The target was a DUF6036 domain-containing protein from Actinomycetota.

Target sequence: MSREPGALDFYGLLRTLLEHDAEFVLIGGFALGFHGVPRGTKDVDIVPDPNPANMTRLWGALESLEASPVEHADRAFEGGNSAYDTRLGRLDLMPDVIGVESYEELRANAVKAELRELGRPIWIAGRDDLVTMKQEAGRPQDLIDVQALRMAEGLEE

Starting binder sequence: MEDYYIGDNLRIQPATIDGVDRYYVRVRSNNEVLMYTLRPDDPDFDEIVAEFEEAYREAEGDPDALLERVEALLAAAAR

Backbone model:
Amino acid sequence: MSREPGALDFYGLLRTLLEHDAEFVLIGGFALGFHGVPRGTKDVDIVPDPNPANMTRLWGALESLEASPVEHADRAFEGGNSAYDTRLGRLDLMPDVIGVESYEELRANAVKAELRELGRPIWIAGRDDLVTMKQEAGRPQDLIDVQALRMAEGLEE
Amino acid sequence: MEDYYIGDNLRIQPATIDGVDRYYVRVRSNNEVLMYTLRPDDPDFDEIVAEFEEAYREAEGDPDALLERVEALLAAAAR
């Protein structure tokens, strides 16, 4: 029985992942926000550490979230990217996002964010990696995001 | 650094990003969340907060209108 998607609870989603000791890097619209690009987003996008022990912990977190695979989505999710409707909103699991050579490189370039409500740090994709991912996706909105990331960098001086 | 709350949908809270203190803005609409960061030493900080309060009043309880108005304000401020 599929659960209807709940309203996005960003903190609750991330907190559940952290409580299960999942290792991941935040990408997508939330990552843009941390780099000064204001964007409304409907989901949380993460790149998980592909390490089997980490994937086991991540599956445990997904079970706790009562996650259901998105069934009307493309079948490209096997061994690749997938999306889940959870009781706390949509979570996109993106191990094969184009523009990322390896989790290790993404994580090495990531920035640490400490939000008081989480109680533990999260890792946000670095600006250059976000630009690369957007350029590889190449949709009109992605190219707009690239320009916005570059403008935000210039304002930080 | 203090928390700022504007209605139920807009929060401005302290965060540390890459070791640097920032304000983290979060706006929740019906199906979206907008996130943004502000410098605590932004000379326009009080004006920005006042503009968020005006956007909240103008949205008249419509959380999607609030998110749109805040997004537009932040895009203009980034210039």
């Amino acid at each position: 029985m599929s659960r209807e998607p709940g309203a996005l609870d960003f903190y609750g989603l991330l907190r559940t992942l952290l409580e299960h000791d999942a290792e991941f890097v935040l990408i997508g619209g939330f990552a843009l926000g941390f780099h000064g690009v204001p964007r409304g987003t409907k989901d949380v996008d993460i790149v998980p550490d592909p390490n089997p022990a980490n994937m086991t912990r991540l599956w445990g977190a997904l079970e706790s979230l009562e996650a259901s695979p998105v069934e009307h989505a493309d079948r490209a999710f096997e061994g690749g990217n997938s999306a889940y409707d959870t009781r706390l909103g949509r979570l996109d699991l993106m191990p094969d996002v184009i523009g990322v050579e390896s989790y290790e490189e993404l994580r090495a370039n990531a920035v640490k964010a400490e939000l008081r409500e989480l109680g533990r740090p999260i890792w946000i994709a670095g600006r250059d990696d976000l630009v690369t991912m957007k350029q590889e996706a190449g949709r009109p909105q992605d190219l707009i995001d690239v320009q916005a990331l570059r403008m935000a960098e210039g304002l930080e001086e | 650094m203090e928390d700022y709350y504007i209605g139920d949908n807009l929060r401005i809270q302290p965060a540390t990003i890459d070791g640097v203190d920032r304000y983290y803005v979060r706006v929740r609409s019906n199906n979206e969340v907008l996130m943004y960061t502000l410098r605590p030493d932004d000379p326009d900080f009080d004006e920005i907060v006042a503009e968020f309060e005006e956007a909240y009043r103008e949205a008249e309880g419509d959380p999607d209108a609030l998110l749109e108005r805040v997004e537009a304000l932040l895009a203009a401020a980034a210039r």

All structures and effects on binding were computed rather than measured.

## Design 1: A15R, D18N

The A15R/D18N variant was predicted to bind far less tightly than the starting binder, which remained the reference (the best design so far). Binder Asp18 had packed against target Val111 and formed a backbone hydrogen bond with Lys112, while binder Ala15 only grazed the target. The variant could not be placed reliably, leaving the cause unresolved.

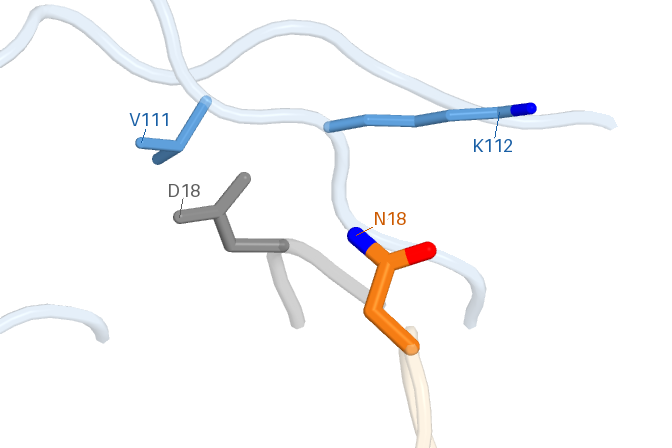
D18N near target Val111 and Lys112, with the variant overlaid on the earlier pose (old side chain gray, new orange, target residues blue). Only one of the repeated predictions is pictured each time, with dashes for its possible hydrogen bonds; some don't hold up in repeat predictions, and the text doesn't count them.

## Design 2: T16F, R26V

The T16F/R26V variant seemed, in the model, to bind about as strongly as the reference and was not kept. Binder Phe16 retained the backbone hydrogen bond to target Glu114 and added packing there, whereas the shorter Val26 hardly reached target Tyr11. Gain and loss may have cancelled.

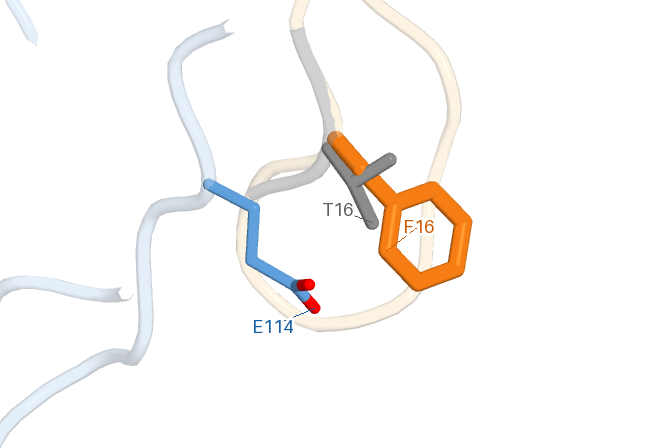
T16F beside target Glu114.

## Design 3: L67I

With L67I, predicted binding was much like that of the reference, which stood. Leu67, in the binder's second helix, had only brushed target Gly40, and isoleucine made no lasting contact, consistent with a peripheral position.

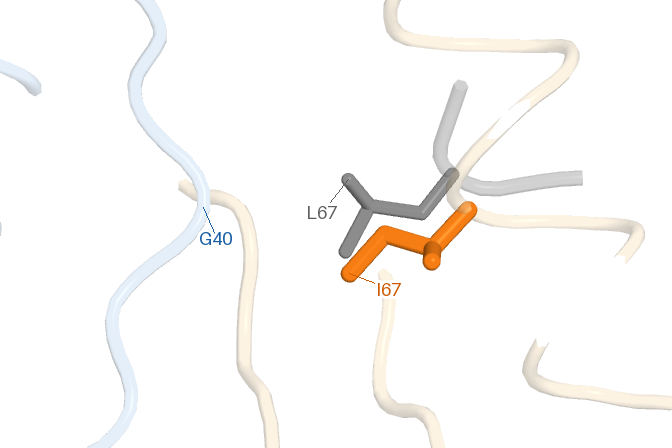
L67I near target Gly40.

## Design 4: Y24F, L34E, M35I

Introducing Y24F, L34E and M35I left predicted affinity about level, and none was retained. In the binder's fourth strand, Ile35 lost methionine's contact with target Phe10 but still packed against Phe30 and Phe34. Binder Phe24 picked up Phe10, perhaps compensating, and binder Glu34 lay along target Pro38, Arg39 and Gly40.

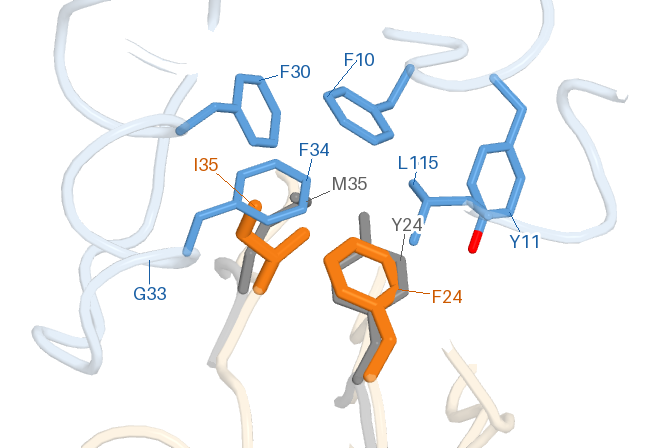
M35I and Y24F among target Phe10, Tyr11, Phe30, Phe34 and Leu115.

## Design 5: R79Y

The binder carrying R79Y matched the reference in predicted binding and was set aside. The terminal tyrosine packed against target Met151, which arginine had scarcely reached, but this contact brought no evident benefit.

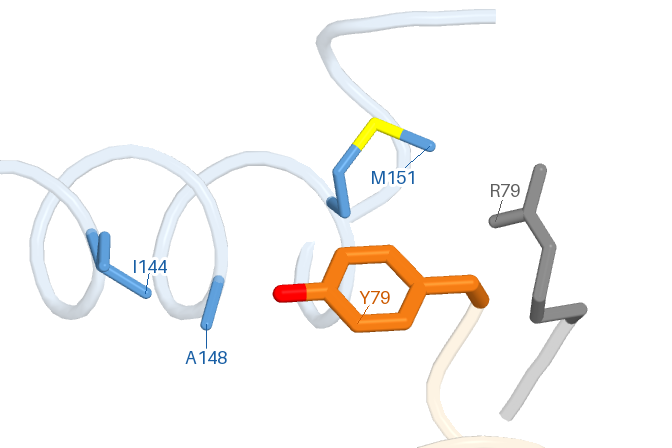
R79Y near target Ile144, Ala148 and Met151.

## Design 6: E32K, R79H

Taken together, E32K and R79H were expected to give binding about as tight as the reference's, and neither was kept. Binder loop residue 32 still packed against target Thr41 and Lys42 despite its reversed charge, and added Gly40, suggesting that charge mattered little there. Binder His79 made no steady contact.

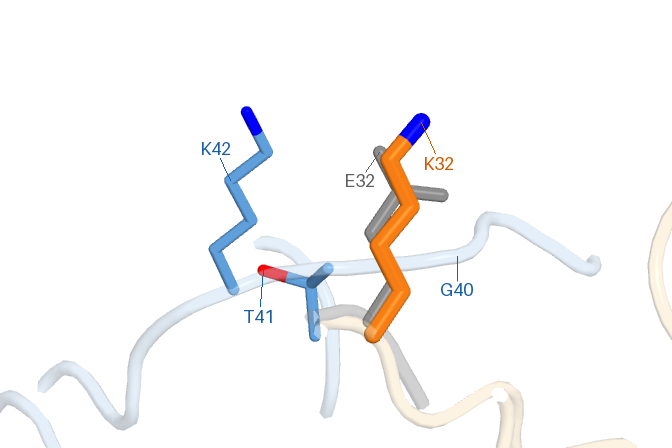
E32K beside target Gly40, Thr41 and Lys42.

## Design 7: Q13T, M35L, E71I

The Q13T/M35L/E71I variant appeared in the model to bind more strongly and became the reference. Binder Thr13 kept the hydrogen bond to target Glu117 but lost that to Tyr11, and binder Ile71 stayed marginal. Binder Leu35 met the same target Phe10, Phe30 and Phe34 as methionine. The less flexible leucine may have suited this aromatic cluster, although no substitution was isolated.

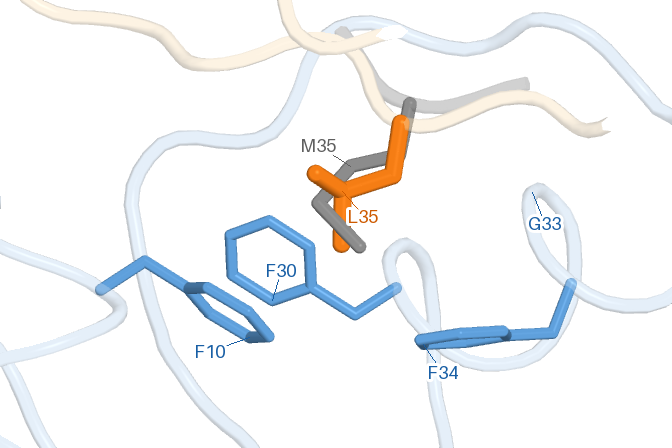
M35L against target Phe10, Phe30 and Phe34.

## Design 8: L34N, A75S

With L34N and A75S, predicted binding was looser, and both were dropped. Binder Leu34 had packed against target Pro38 and Arg39, whereas the small, polar asparagine only grazed Pro38. Binder position 75 remained marginal, so lost packing at 34 was the likelier cause.

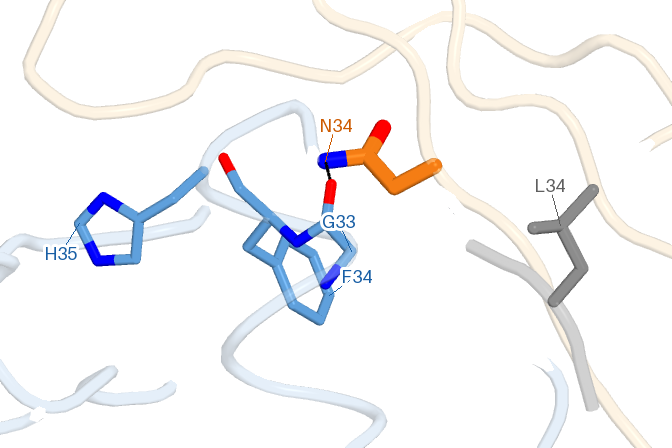
L34N with target Gly33, Phe34 and His35, the old binder overlaid on the new pose.

## Design 9: Y5W, I17M

Introducing Y5W and I17M lowered predicted affinity, and the reference stood. Binder Met17 kept target Phe34 but exchanged Ala113 for Val111, and binder Trp5 lost tyrosine's faint contact with target Arg116. Branched isoleucine may have fitted the hydrophobic site better, though the effects were not separated.

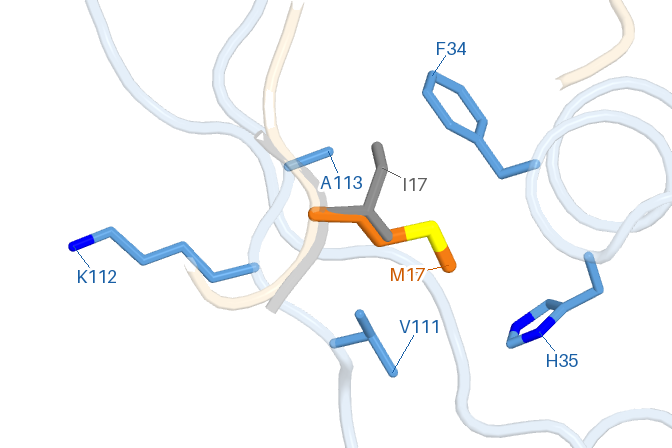
I17M near target Phe34, Val111 and Ala113.

## Design 10: T37V

The binder carrying T37V outperformed the reference in predicted binding and replaced it. Valine, in the fourth strand, kept threonine's packing against target Phe34 and gained a backbone hydrogen bond with Gly33. Exchanging a hydroxyl for a methyl probably suited the aromatic neighbour and let the strand settle against the target.

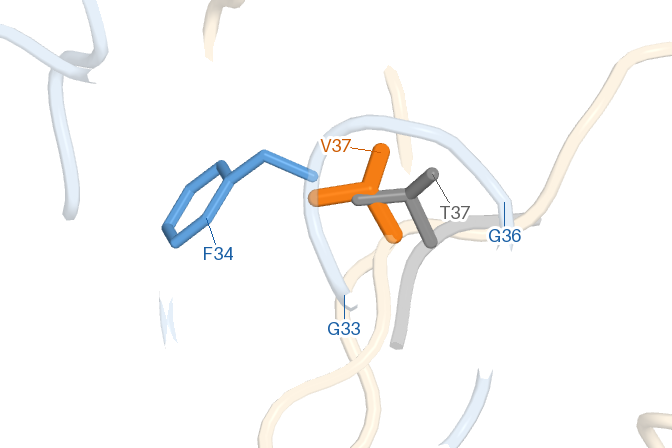
T37V beside target Gly33, Phe34 and Gly36.

## Design 11: Y24K, E32Q

Taken together, Y24K and E32Q were expected to tighten binding, and both were carried forward. Lys24, in the binder's third strand, lost tyrosine's hydrogen bond to target Tyr11 but still packed against Tyr11 and Leu115. It also formed a salt bridge with target Glu117, which binder Arg11 relinquished. Binder Gln32 made unchanged contacts, so lysine's combination of a long aliphatic stem and a charged tip was the more plausible contributor.

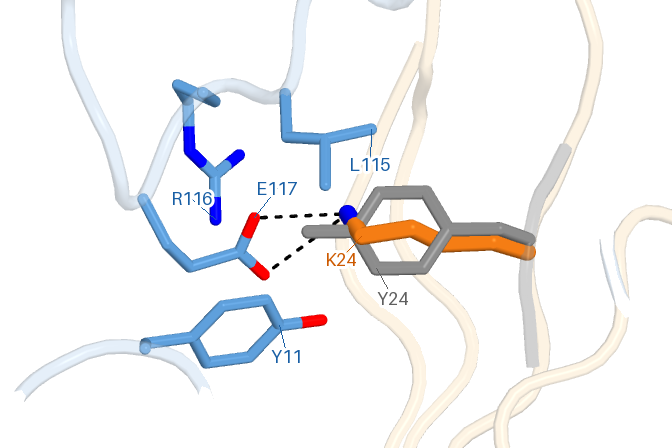
Y24K among target Tyr11, Leu115 and Glu117.

## Design 12: R26F, R28E

The R26F/R28E variant seemed, by prediction, to bind more strongly and became the reference. Binder Phe26 packed against target Phe10 as well as Tyr11, extending the aromatic contact. Binder Glu28 traded arginine's hydrogen bond to the target Leu8 backbone for a salt bridge with target Arg3. Either or both could have contributed.

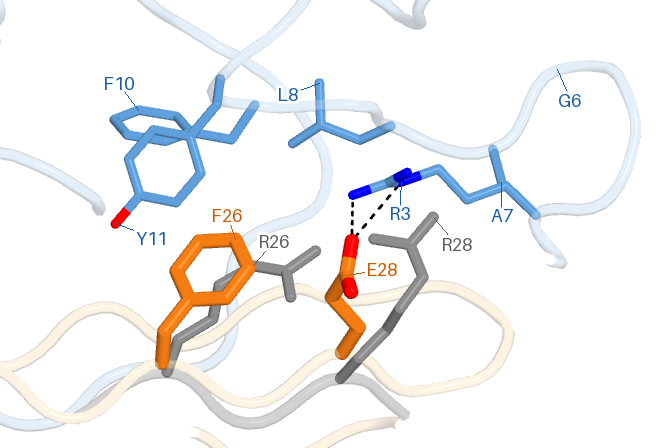
R28E and R26F near target Arg3, Leu8, Phe10 and Tyr11.

## Design 13: Y36V, A78L

With Y36V and A78L, predicted binding was tighter, and both were retained. Binder Val36 still packed against target Gly36 and Pro38, though no longer against target Val37. In the binder's second helix, Leu78 reached target Ala152, where alanine had only skimmed Leu155. Binder Arg22 also gained a salt bridge with target Glu156. These new contacts, perhaps with valine's preference for strands, may have accounted for the gain.

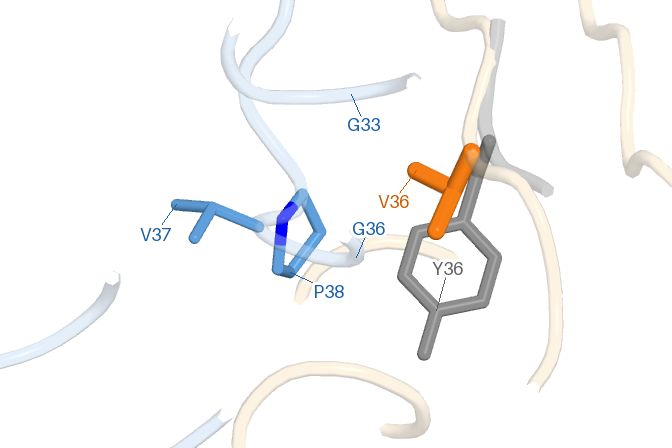
Y36V beside target Gly36, Val37 and Pro38.

## Design 14: T16D, L34Q, L78H

Introducing T16D, L34Q and L78H reduced predicted affinity, and all were discarded. Binder Asp16 kept its backbone hydrogen bond but put a negative charge beside target Glu114. Binder Gln34 lost target Pro38, His78 lost target Ala152, and the salt bridge from binder Arg22 disappeared. Any of these could have been costly.

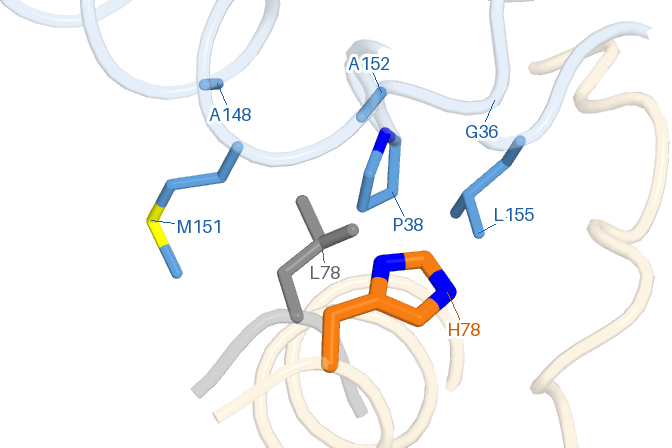
L78H near target Gly36, Met151 and Ala152.

## Design 15: L34F, I71M

The binder carrying L34F and I71M underperformed the reference in predicted binding and was not kept. Binder Phe34 packed against target Pro38 and Arg39 as leucine had, and binder Met71 added packing on that arginine. The contacts did not explain the decline.

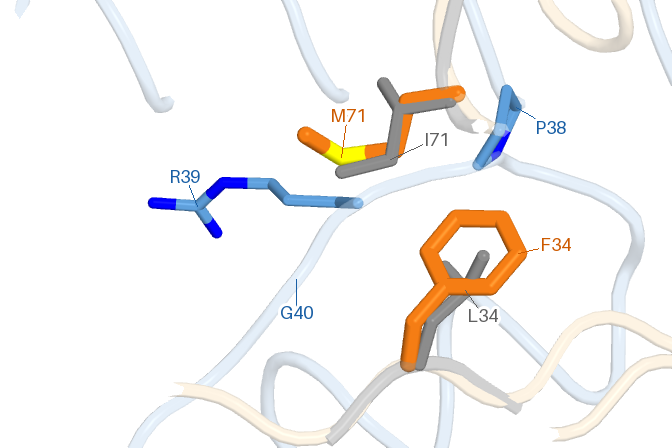
L34F and I71M along target Pro38, Arg39 and Gly40.

## Design 16: P14W, V33Q

Taken together, P14W and V33Q were expected to weaken binding, so the reference was unchanged. Binder Trp14 gained packing on target Arg116. Binder Gln33 kept valine's contacts with target Leu8, Phe30 and Thr41 and added hydrogen bonds to the Leu8 and Phe10 backbone. Burying an amide or removing a rigid proline may have outweighed these additions.

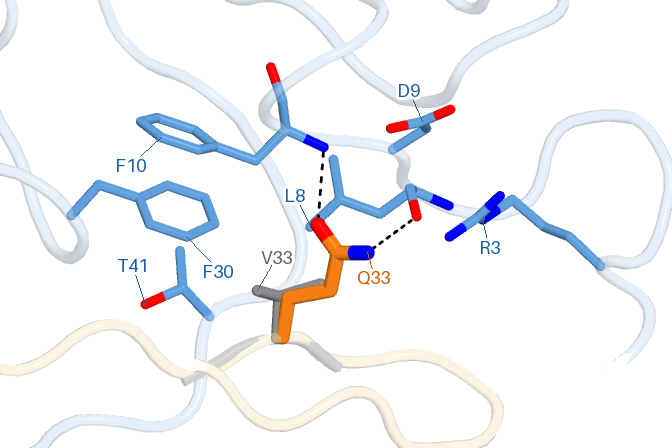
V33Q among target Leu8, Phe10, Phe30 and Thr41.

## Design 17: R22A, V33I, A75Q

The R22A/V33I/A75Q variant appeared in the model to bind less strongly and was dropped. Binder Ala22 could not form arginine's salt bridge with target Glu156, the clearest loss. Binder Gln75 stayed marginal, and Ile33 reproduced valine's contacts, although its extra bulk may also have counted.

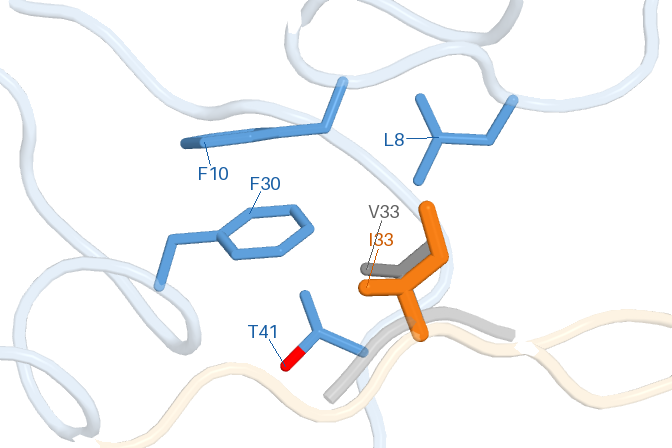
V33I among target Leu8, Phe30 and Thr41.

## Design 18: L35M, L67Q

With L35M and L67Q, predicted binding was looser, and neither was kept. Restoring methionine at binder position 35 preserved packing on target Phe30 and Phe34 but lost Phe10, while binder position 67 still only brushed the target. This agreed with a preference for leucine at 35, though a polar Gln67 might also have unsettled its helix.

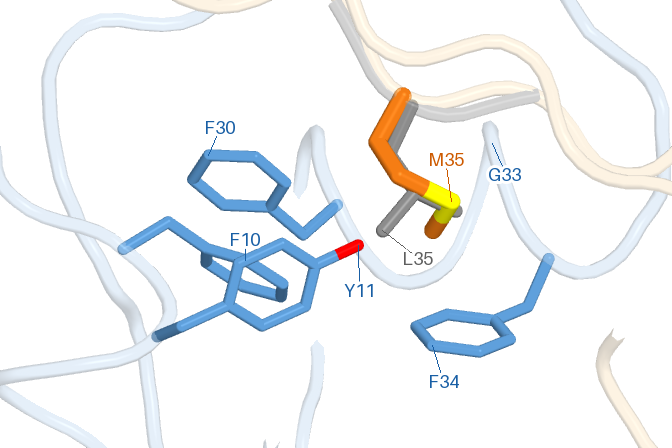
L35M against target Phe10, Phe30 and Phe34.

## Final design and target preferences

Design 13 was the best overall, with a confidently modelled interface and far stronger predicted binding than the start. It carried Q13T, Y24K, R26F, R28E, E32Q, M35L, Y36V, T37V, E71I and A78L.

Final binder sequence: MEDYYIGDNLRITPATIDGVDRYKVFVESNNQVLLVVLRPDDPDFDEIVAEFEEAYREAEGDPDALLERVIALLAAALR

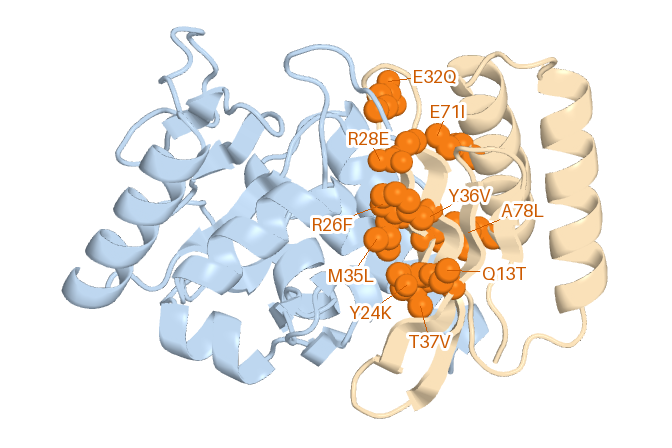
The final complex, with the target pale blue, the binder pale orange and substituted side chains as orange spheres.

The predictions favored a compact, hydrophobic fourth strand in the binder: Val33, Leu35 and Val37 against target Leu8, Phe10, Phe30 and Phe34, with Leu34 and Val36 along target Pro38. Binder Ile17, aromatic Phe26 and Leu78 extended this packing. Backbone hydrogen bonds joined binder residues 16, 18, 33 and 37 to target Glu114, Lys112, Thr41 and Gly33, respectively. Around this core, complementary charges were favored, with binder Asp3, Arg22, Lys24 and Glu28 facing target Arg116, Glu156, Glu117 and Arg3, respectively.

Only T37V was isolated as a predicted gain, so the other preferences remained inferences. Binder positions 32 and 79 tolerated varied side chains, and extra contacts alone did not ensure improvement. The predictions argued most strongly against combining A15R with D18N, and more tentatively against enlarging binder Val33, placing an amide or aromatic ring at 34, using methionine at 17 or 35, removing Arg22, or setting an acid beside target Glu114.